Client: The target is a DUF222 domain-containing protein. Its sequence: MDDSQVWETLGLAQAAYIAATSPAYDQVLTDVADRIQATGSIGKADIGALLFWKRLRADTRWVPRLMTLEEPEVRAVTTNAVKAVTDGSLTVPEAAYAGRGALTPLPGFRTGDALASALLLAAAPERMAVYDRRARAGLMTLGRTLSAAPGRYGRYMALVEELRLLAQRNGHVWSARNVDVALYCLGGPNQLSA

My starting nanobody: EVQLVESGGGLVQAGESLRLSCAASGSIVSKNEVGWYRQPPGKQREGVAAIRTTGEIDYAESVKGRFAISKANAKNTVYLQMNSLRPEDTAVYYCKVFKNFKDYWGQGTQVTVSS

Here is the predicted structure of the unmutated complex.
């Protein structure tokens, strides 16, 4: 696909997401982001709220391990992630890589990017985006590939940033979140086929 | 509560310059992405420029090299310097803040560029 086709496809997908999705669904995300902005860290209750928001399983062995950690221990780790993704000296992909890495000490965060990216999005709403398998499928629809090799979230955010800049070149000032909802829509079972 | 007030619009001749200001409530400008949009007569609102809290700046291609966005965090104010104005730049200009996944808009200020 050339850039004109990519932009048209993204624009249609983002509009379709907006039309199909209640703003109320993201209230949990907004509430968590407000708390992170006030405290500079992410607590156990915030992580639980984002697990719910992402509709991820809670019946895994890492959940009890995380819940037995003391709140200050959890917040000390997540403070580092918040600082990384909000660090203006880092590019978006560098911040994403560093923020993702800062979460690895927590139970459940050594591998996988879906929940981790939700935390990072809530910590830096203007810079970060959600990764999941639907977003990856959406990138493939646009002719972009994303391997599972280490550092995936940083490479994902590099691709998201490319698409955000494409929107800007077409007169639209999008956030990374605008890109990720478009990718999510494209990667769904009912793709935008004419 | 986010409140945004634009000022600095007016009537100017092609080739002249104009500086828009957007005064925001609280510490909004230092903590959130802020930007400028415009709505030309009879057309859809379009993005002009944005500046992130990190200092990263984005411009629409049509204004790159002529317009400059800046901010003064201590004054909680965002600016748009518009140079080499063209009749096509005629529009209502809006300040926007992106805060925690929501867009907040000012009331707009009219810019008219005569040939």
């Amino acid at each position: 696909m050339d850039d004109s086709q990519v932009w048209e496809t993204l624009g249609l997908a983002q509009a379709a997401y907006i039309a199909a999705t209640s703003p109320a669904y993201d209230q949990v995300l907004t509430d968590v982001a407000d708390r992170i902005q006030a405290t500079g860290s992410i607590g156990k209750a915030d992580i639980g709220a984002l697990l719910f928001w992402k509709r991820l399983r809670a019946d895994t062995r890492w959940v009890p391990r995380l819940m037995t950690l003391e709140e200050p221990e959890v917040r000390a780790v997540t403070t580092n992630a918040v600082k990384a993704v909000t660090d203006g000296s880092l590019t978006v992909p560098e911040a994403a890589y560093a923020g993702r890495g800062a979460l690895t000490p927590l139970p459940g965060f050594r591998t996988g990017d879906a929940l981790a990216s939700a935390l990072l999005l809530a910590a830096a709403p203007e810079r970060m985006a959600v990764y999941d398998r639907r977003a990856r499928a959406g990138l493939m629809t646009l002719g972009r590939t994303l391997s599972a090799a280490p550092g995936r979230y940083g490479r994902y955010m590099a691709l998201v940033e490319e698409l955000r800049l494409l929107a800007q070149r077409n007169g639209h000032v999008w956030s990374a979140r605008n890109v990720d909802v478009a990718l999510y829509c494209l990667g769904g079972p009912n793709q935008l086929s004419a | 509560e986010v409140q945004l007030v634009e000022s600095g619009g007016g009537l100017v001749q092609a080739g002249e310059s104009l500086r828009l200001s957007c005064a925001a409530s609280g510490s909004i400008v230092s903590k959130n992405e802020v930007g400028w949009y415009r709505q030309p007569p009879g057309k859809q609102r379009e993005g002009v420029a944005a500046i992130r809290t990190t200092g990263e700046i984005d411009y629409a291609e049509s204004v790159k090299g002529r317009f400059a966005i800046s901010k003064a965090n201590a004054k909680n104010t965002v600016y748009l310097q518009m140079n080499s104005l063209r009749p096509e730049d005629t529009a209502v200009y809006y300040c926007k803040v992106f805060k925690n996944f929501k867009d907040y808009w000012g009331q707009g200020t009219q810019v008219t560029v005569s040939s």

What site are we considering?

Consultant: A surface of helices and adjoining loops. None of these binders has been made or tested; structures and binding effects alike are predictions. Numbering is sequential along each chain, without an antibody scheme.

Client: Does Asp58→Glu, in the binder's CDR2, strengthen binding?

Consultant: The starting design has no reliable pose, so Asp58 has no known partners. No, predicted binding weakens. The mutant cannot be placed either, leaving the loss unexplained.

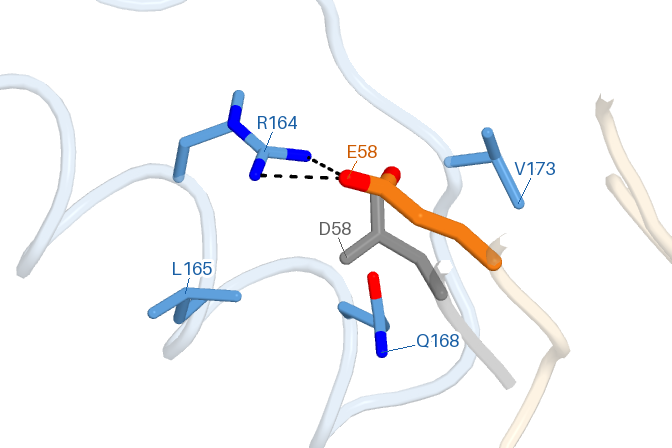
Asp58→Glu, with the old side chain gray, the new one orange, and target Arg164, Leu165, Gln168 and Val173 blue. In every panel, a dashed line is a polar contact in that particular model; only those that persist from model to model count as bonds in the text.

Client: How does Thr53→Ser, also in CDR2, compare?

Consultant: Thr53's contacts are likewise unknown. The mutant is predicted to outperform the start and becomes the current lead. Ser53 hydrogen-bonds to target Glu126 through both backbone and side chain. Shedding the methyl may let it approach more closely.

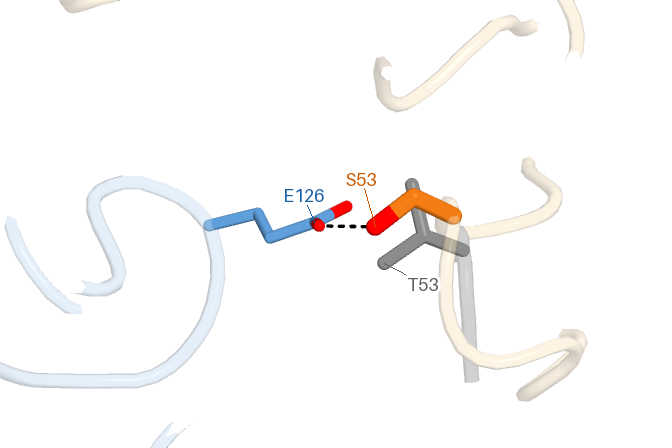
Thr53→Ser beside target Glu126.

Client: What happens with Arg52→Ala?

Consultant: This CDR2 arginine lies against target Glu126 and hydrogen-bonds to its backbone, despite positive target neighbours Arg127 and Arg164. Predicted binding decreases sharply. No dependable pose remains, suggesting that arginine's reach and bonding outweigh any repulsion.

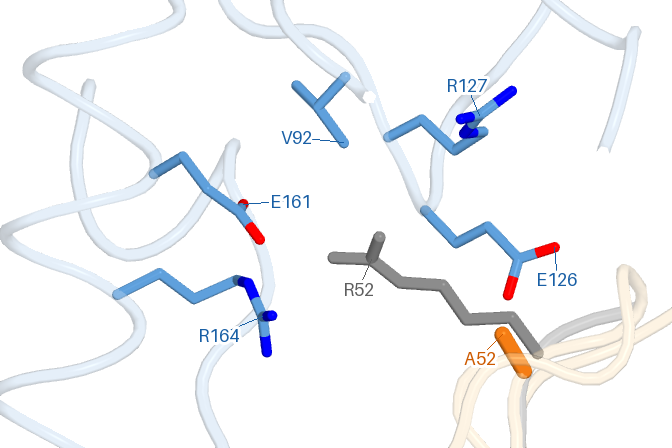
Arg52→Ala with target Glu126, Arg127 and Arg164.

Client: Would Glu33→Met, in CDR1, be a gain or a loss?

Consultant: Glu33 bonds through its backbone to target Glu126 and presses against it, acid beside acid. A predicted gain, and we keep it. Methionine preserves the bond and packing, probably while relieving charge repulsion.

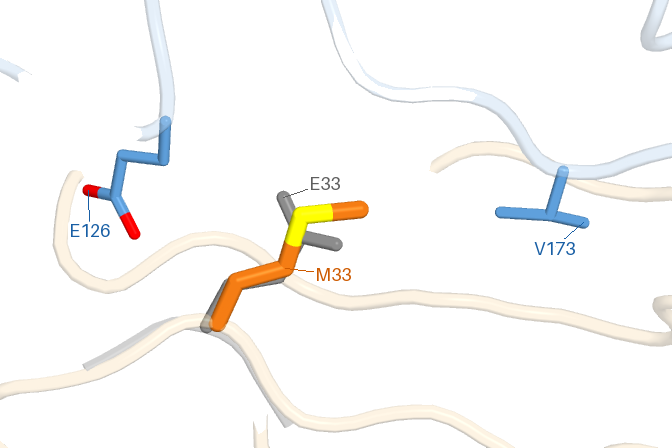
Glu33→Met with target Glu126 and Val173.

Client: Good or bad for binding: Lys102→Arg, in CDR3?

Consultant: Lys102 hydrogen-bonds to target Gln27 and touches Thr30. Neither, by prediction, so lysine stays. Arginine finds no steady partner, and binder Glu61 and Phe101 lose some packing. The contacts don't explain the tie.

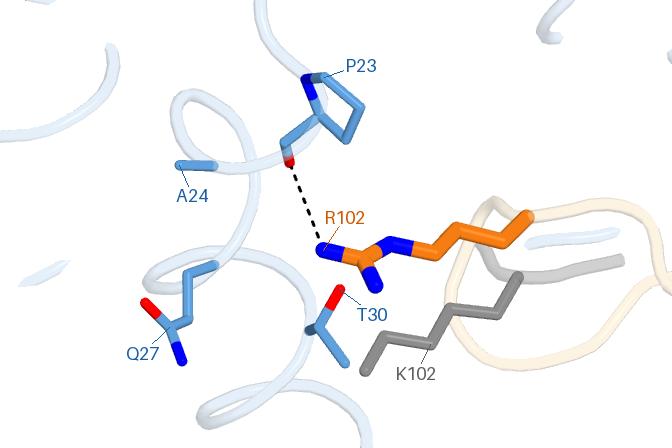
Lys102→Arg with target Pro23, Gln27 and Thr30.

Client: Estimate the effect of Phe101→Tyr.

Consultant: This CDR3 ring nestles among target Leu29, Ala33, Leu121, Ala122 and Pro125. The swap is expected to impair binding severely. The mutant has no trustworthy pose, perhaps because this greasy pocket accommodates a hydroxyl poorly.

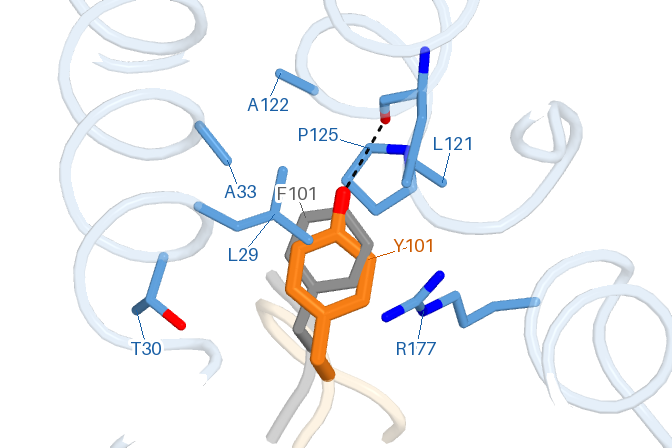
Phe101→Tyr with target Leu29, Ala33, Leu121 and Pro125.

Client: Does Asp58→Glu strengthen the current lead?

Consultant: Asp58 now forms a salt bridge with target Arg164 and touches Gln168. No; predicted binding is about equal, and aspartate stays. Glutamate keeps both contacts, so either acid seems adequate here, although binder Arg52 loses its salt bridge to target Glu161.

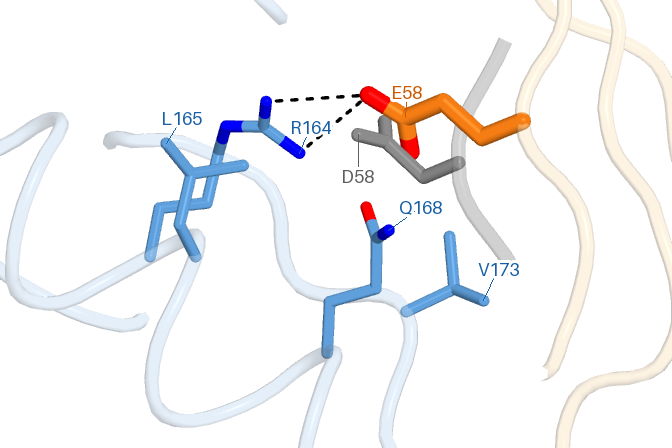
Asp58→Glu with target Arg164 and Gln168.

Client: Evaluate Tyr59→Arg, Phe98→Tyr and Phe101→Gln together.

Consultant: In CDR2, Tyr59's backbone bonds to target Gln168. In CDR3, Phe98 rests on target Pro125 and Glu126, while Phe101 occupies its pocket. The mutant is predicted to underperform badly. It has no reliable pose. A polar glutamine in that pocket is a plausible cause, but no swap is isolated.

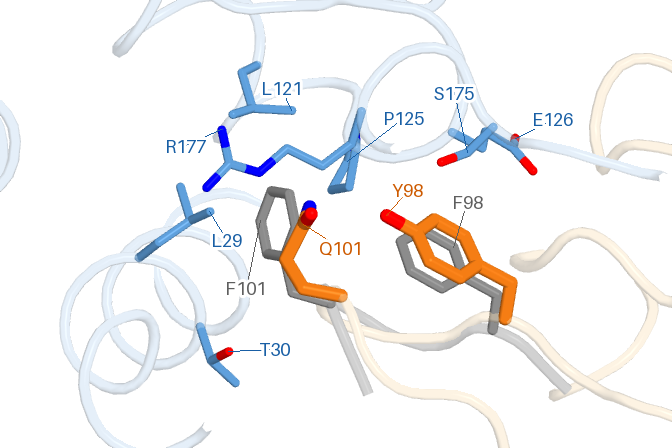
Phe101→Gln and Phe98→Tyr with target Leu29, Leu121, Pro125 and Glu126.

Client: Suppose Arg52→Gly goes in. What happens?

Consultant: Arg52 bonds to target Glu126's backbone, touches Glu126 and Arg127, and pairs with Glu161. Predicted binding decreases. Glycine only grazes Glu126; like alanine, it presumably lacks the reach and charge this position uses.

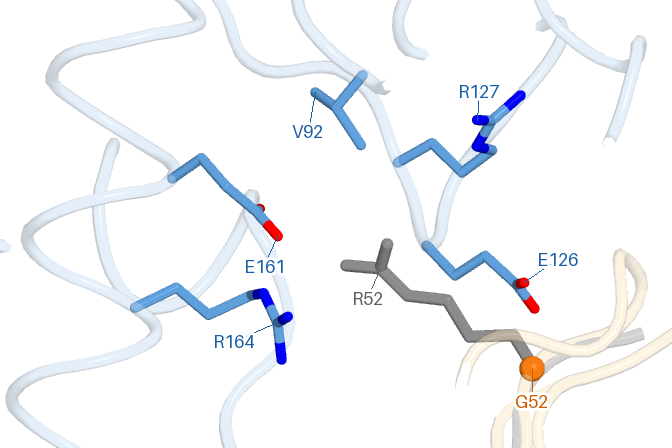
Arg52→Gly with target Glu126, Arg127 and Glu161.

Client: Is Asn100→Ser, in CDR3, a gain or a loss?

Consultant: Asn100 touches target Ala33 and hydrogen-bonds to Asp34 and, through its own backbone, Thr30. A computed gain, giving a new current lead. Serine keeps both bonds and leans on Thr30 instead, though framework Tyr37 loses its bond to target Val173. The smaller side chain may fit this pose more easily.

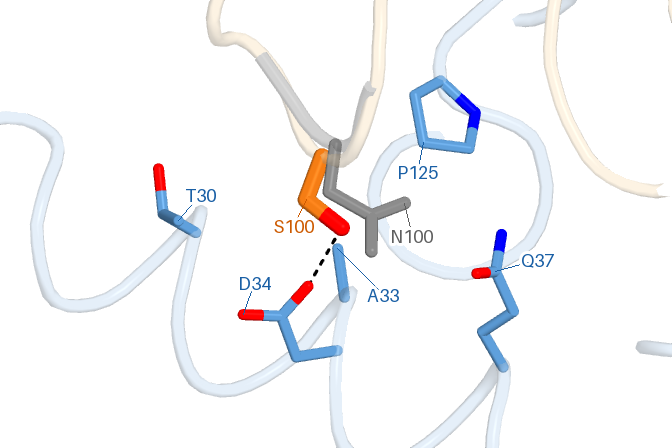
Asn100→Ser with target Thr30, Ala33 and Asp34.

Client: Good or bad: Asn32→Ile, in CDR1?

Consultant: Asn32 hydrogen-bonds to target Gln37. Bad for predicted binding. Isoleucine hardly contacts Gln37 and cannot replace the bond, which apparently outweighs new contacts elsewhere with target Gly171 and Val173.

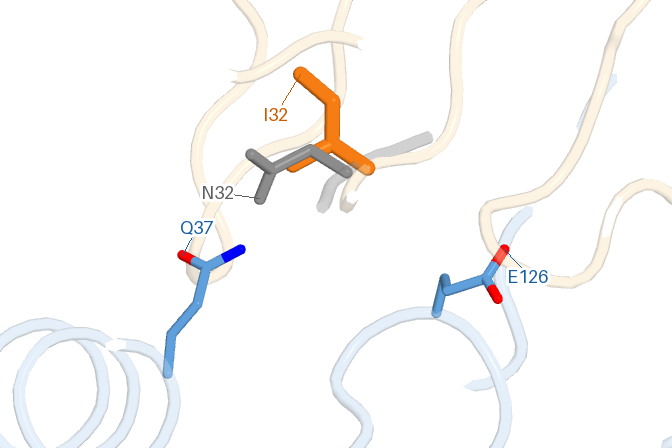
Asn32→Ile with target Gln37 and Glu126.

Client: Would Lys99→His improve, impair or maintain binding?

Consultant: This CDR3 lysine forms a salt bridge with target Asp34. The swap likely impairs binding, according to the prediction. Histidine merely brushes target Asp34 and Gln37; shorter and mostly neutral, it probably cannot sustain the bridge.

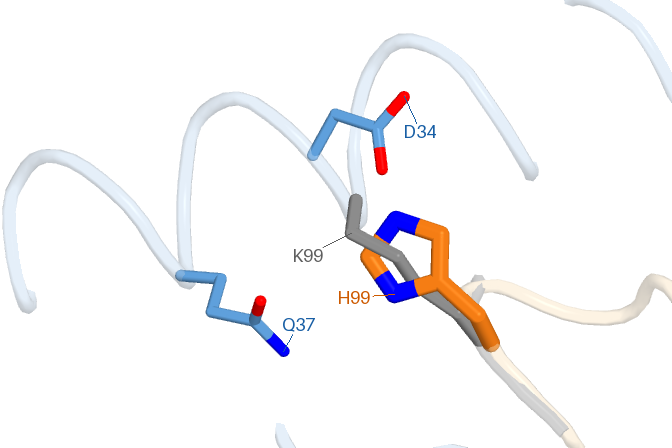
Lys99→His with target Asp34 and Gln37.

Client: Do Val29→Ser, Ser100→Asn and Lys102→Arg together bring stronger binding?

Consultant: Val29, in CDR1, has no steady partner. Ser100 bonds to target Thr30 and Asp34, and Lys102 touches Thr30. Yes, predicted binding is much stronger, and this becomes the current lead.

The pose shifts. Ser29 hydrogen-bonds to target Gln37, the restored Asn100 touches Thr30, and Arg102 lies against target Ile18 and Pro23 while bonding to Thr21's backbone. Framework Tyr37 and Gly47 gain bonds to the target backbone at Val173 and Gly171, while binder Asn32, Met33 and Arg52 lose earlier bonds. Arg102 alone made little difference before, so the swaps may cooperate; none earns the credit individually.

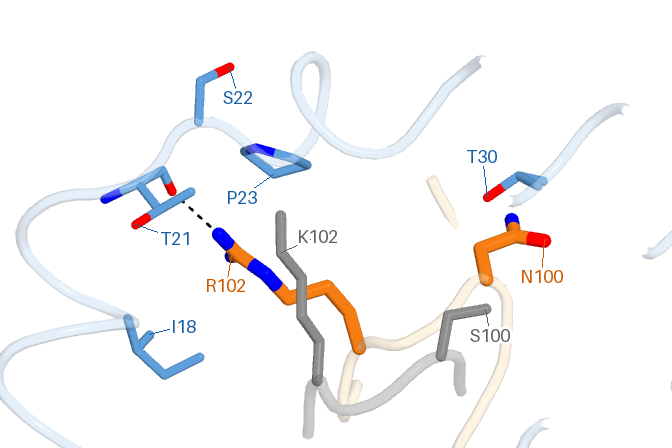
Lys102→Arg and Ser100→Asn, with the old binder laid onto the new pose, beside target Ile18, Thr21, Pro23 and Thr30.

Client: How does Arg102→Tyr compare with that?

Consultant: Arg102 holds target Ile18, Thr21 and Pro23. The mutant is predicted to underperform. Tyrosine rests on target Ser22 and Pro23, but losing Ile18 and the Thr21 bond probably costs more than the ring supplies.

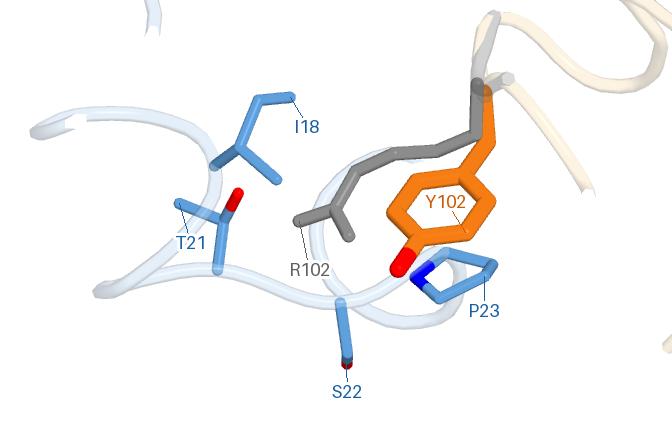
Arg102→Tyr with target Ile18, Thr21, Ser22 and Pro23.

Client: And what happens with Arg102→Ile?

Consultant: The same arginine contacts are at stake. Predicted binding falls steeply. Isoleucine only skims target Thr30, the pose shifts, and binder Arg52 loses a bond to target Trp174's backbone. A short, nonpolar side chain seems unable to anchor this edge.

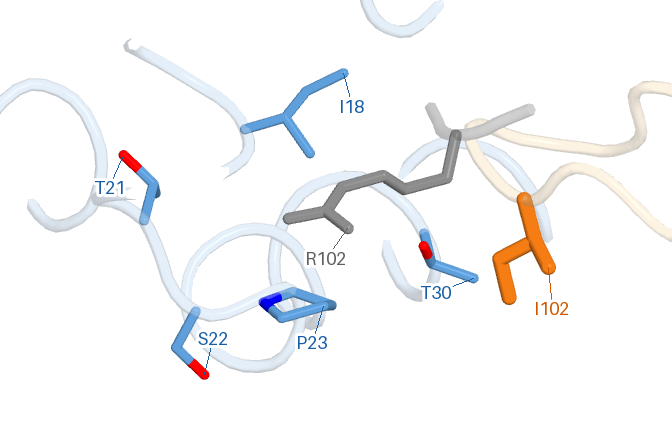
Arg102→Ile with target Ile18, Thr21, Pro23 and Thr30.

Client: Gain or loss for Phe101→Ile?

Consultant: Phe101 now contacts target Leu29, Thr30, Ala33, Leu121, Pro125 and Arg177. A large predicted loss. Isoleucine misses Ala33 and Leu121, and binder Arg102 lets go of Ile18 and Thr21. The pocket appears to need the ring's size and shape as well as its hydrophobicity.

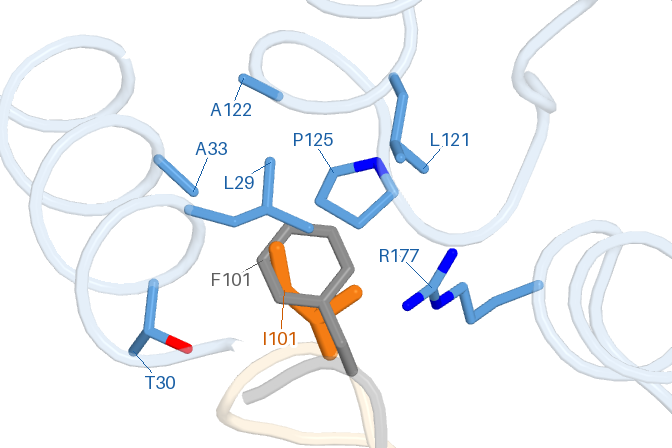
Phe101→Ile with target Leu29, Ala33, Leu121 and Pro125.

Client: Is Met33→Leu good or bad?

Consultant: Met33 sits against target Glu126 and Ser175. Neither, in the predictions, so methionine stays. Leucine keeps both contacts and adds target Val173, suggesting that either nonpolar side chain serves.

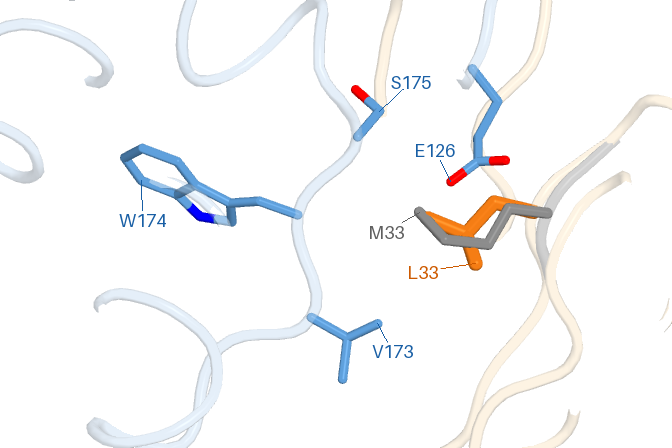
Met33→Leu with target Glu126, Val173 and Ser175.

Client: Estimate the effect of Arg52→Asn, Arg102→Phe and Asp103→Asn together.

Consultant: Arg52 now forms a salt bridge with target Glu126 and bonds to Gln168 and Trp174's backbone. Arg102 holds its patch around target Thr21, and CDR3's Asp103 bonds to target Asn178. Binding is expected to be severely impaired. No credible pose remains, possibly because several polar anchors change at once; their shares cannot be separated.

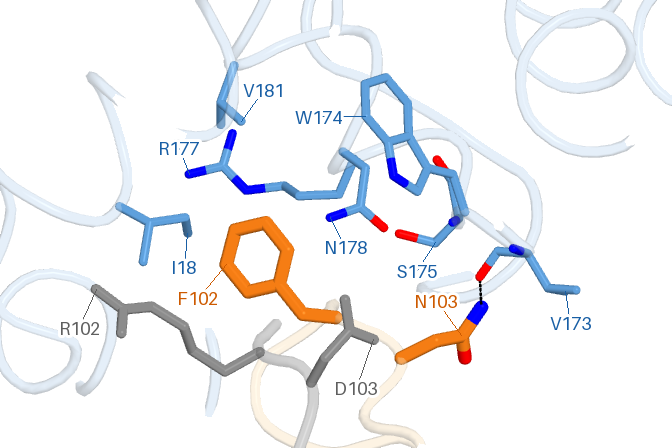
Arg102→Phe and Asp103→Asn with target Ile18, Arg177 and Asn178.

Client: Which design is best overall?

Consultant: The one carrying Val29→Ser, Glu33→Met, Thr53→Ser and Lys102→Arg. It has a confidently modelled interface and far better predicted binding than the start. Its sequence: EVQLVESGGGLVQAGESLRLSCAASGSISSKNMVGWYRQPPGKQREGVAAIRSTGEIDYAESVKGRFAISKANAKNTVYLQMNSLRPEDTAVYYCKVFKNFRDYWGQGTQVTVSS

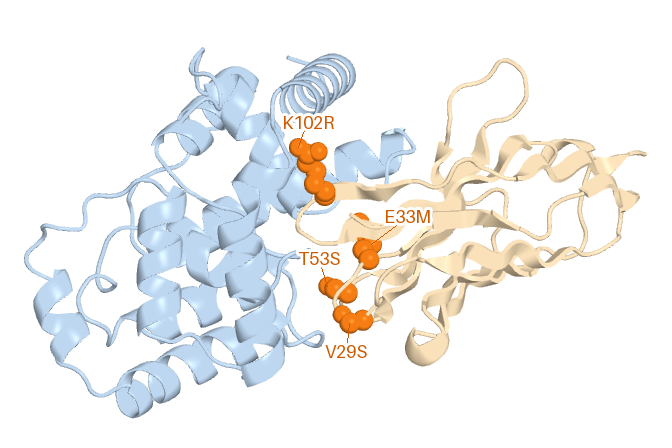
The whole final complex, target pale blue and binder pale orange, with side chains that differ from the start as orange spheres.

Client: So what does this target want from a binder?

Consultant: The predictions favor phenylalanine at binder position 101, filling the pocket around target Leu29, Leu121 and Pro125. Around target Glu126, they favor a long, positive Arg52, a small, hydrogen-bonding Ser53, and nonpolar methionine or leucine at 33. In the final pose, Arg102 is preferred for reaching target Ile18, Thr21 and Pro23. Binder Ser29, Phe98, Asp103 and the framework add contacts whose separate worth is unknown.

The predictions argue against an acid at 33, shortening Arg52, a hydroxyl or smaller side chain at 101, and tyrosine or isoleucine at 102. In the earlier pose, they also disfavor giving up the polar contacts of binder Asn32 and Lys99.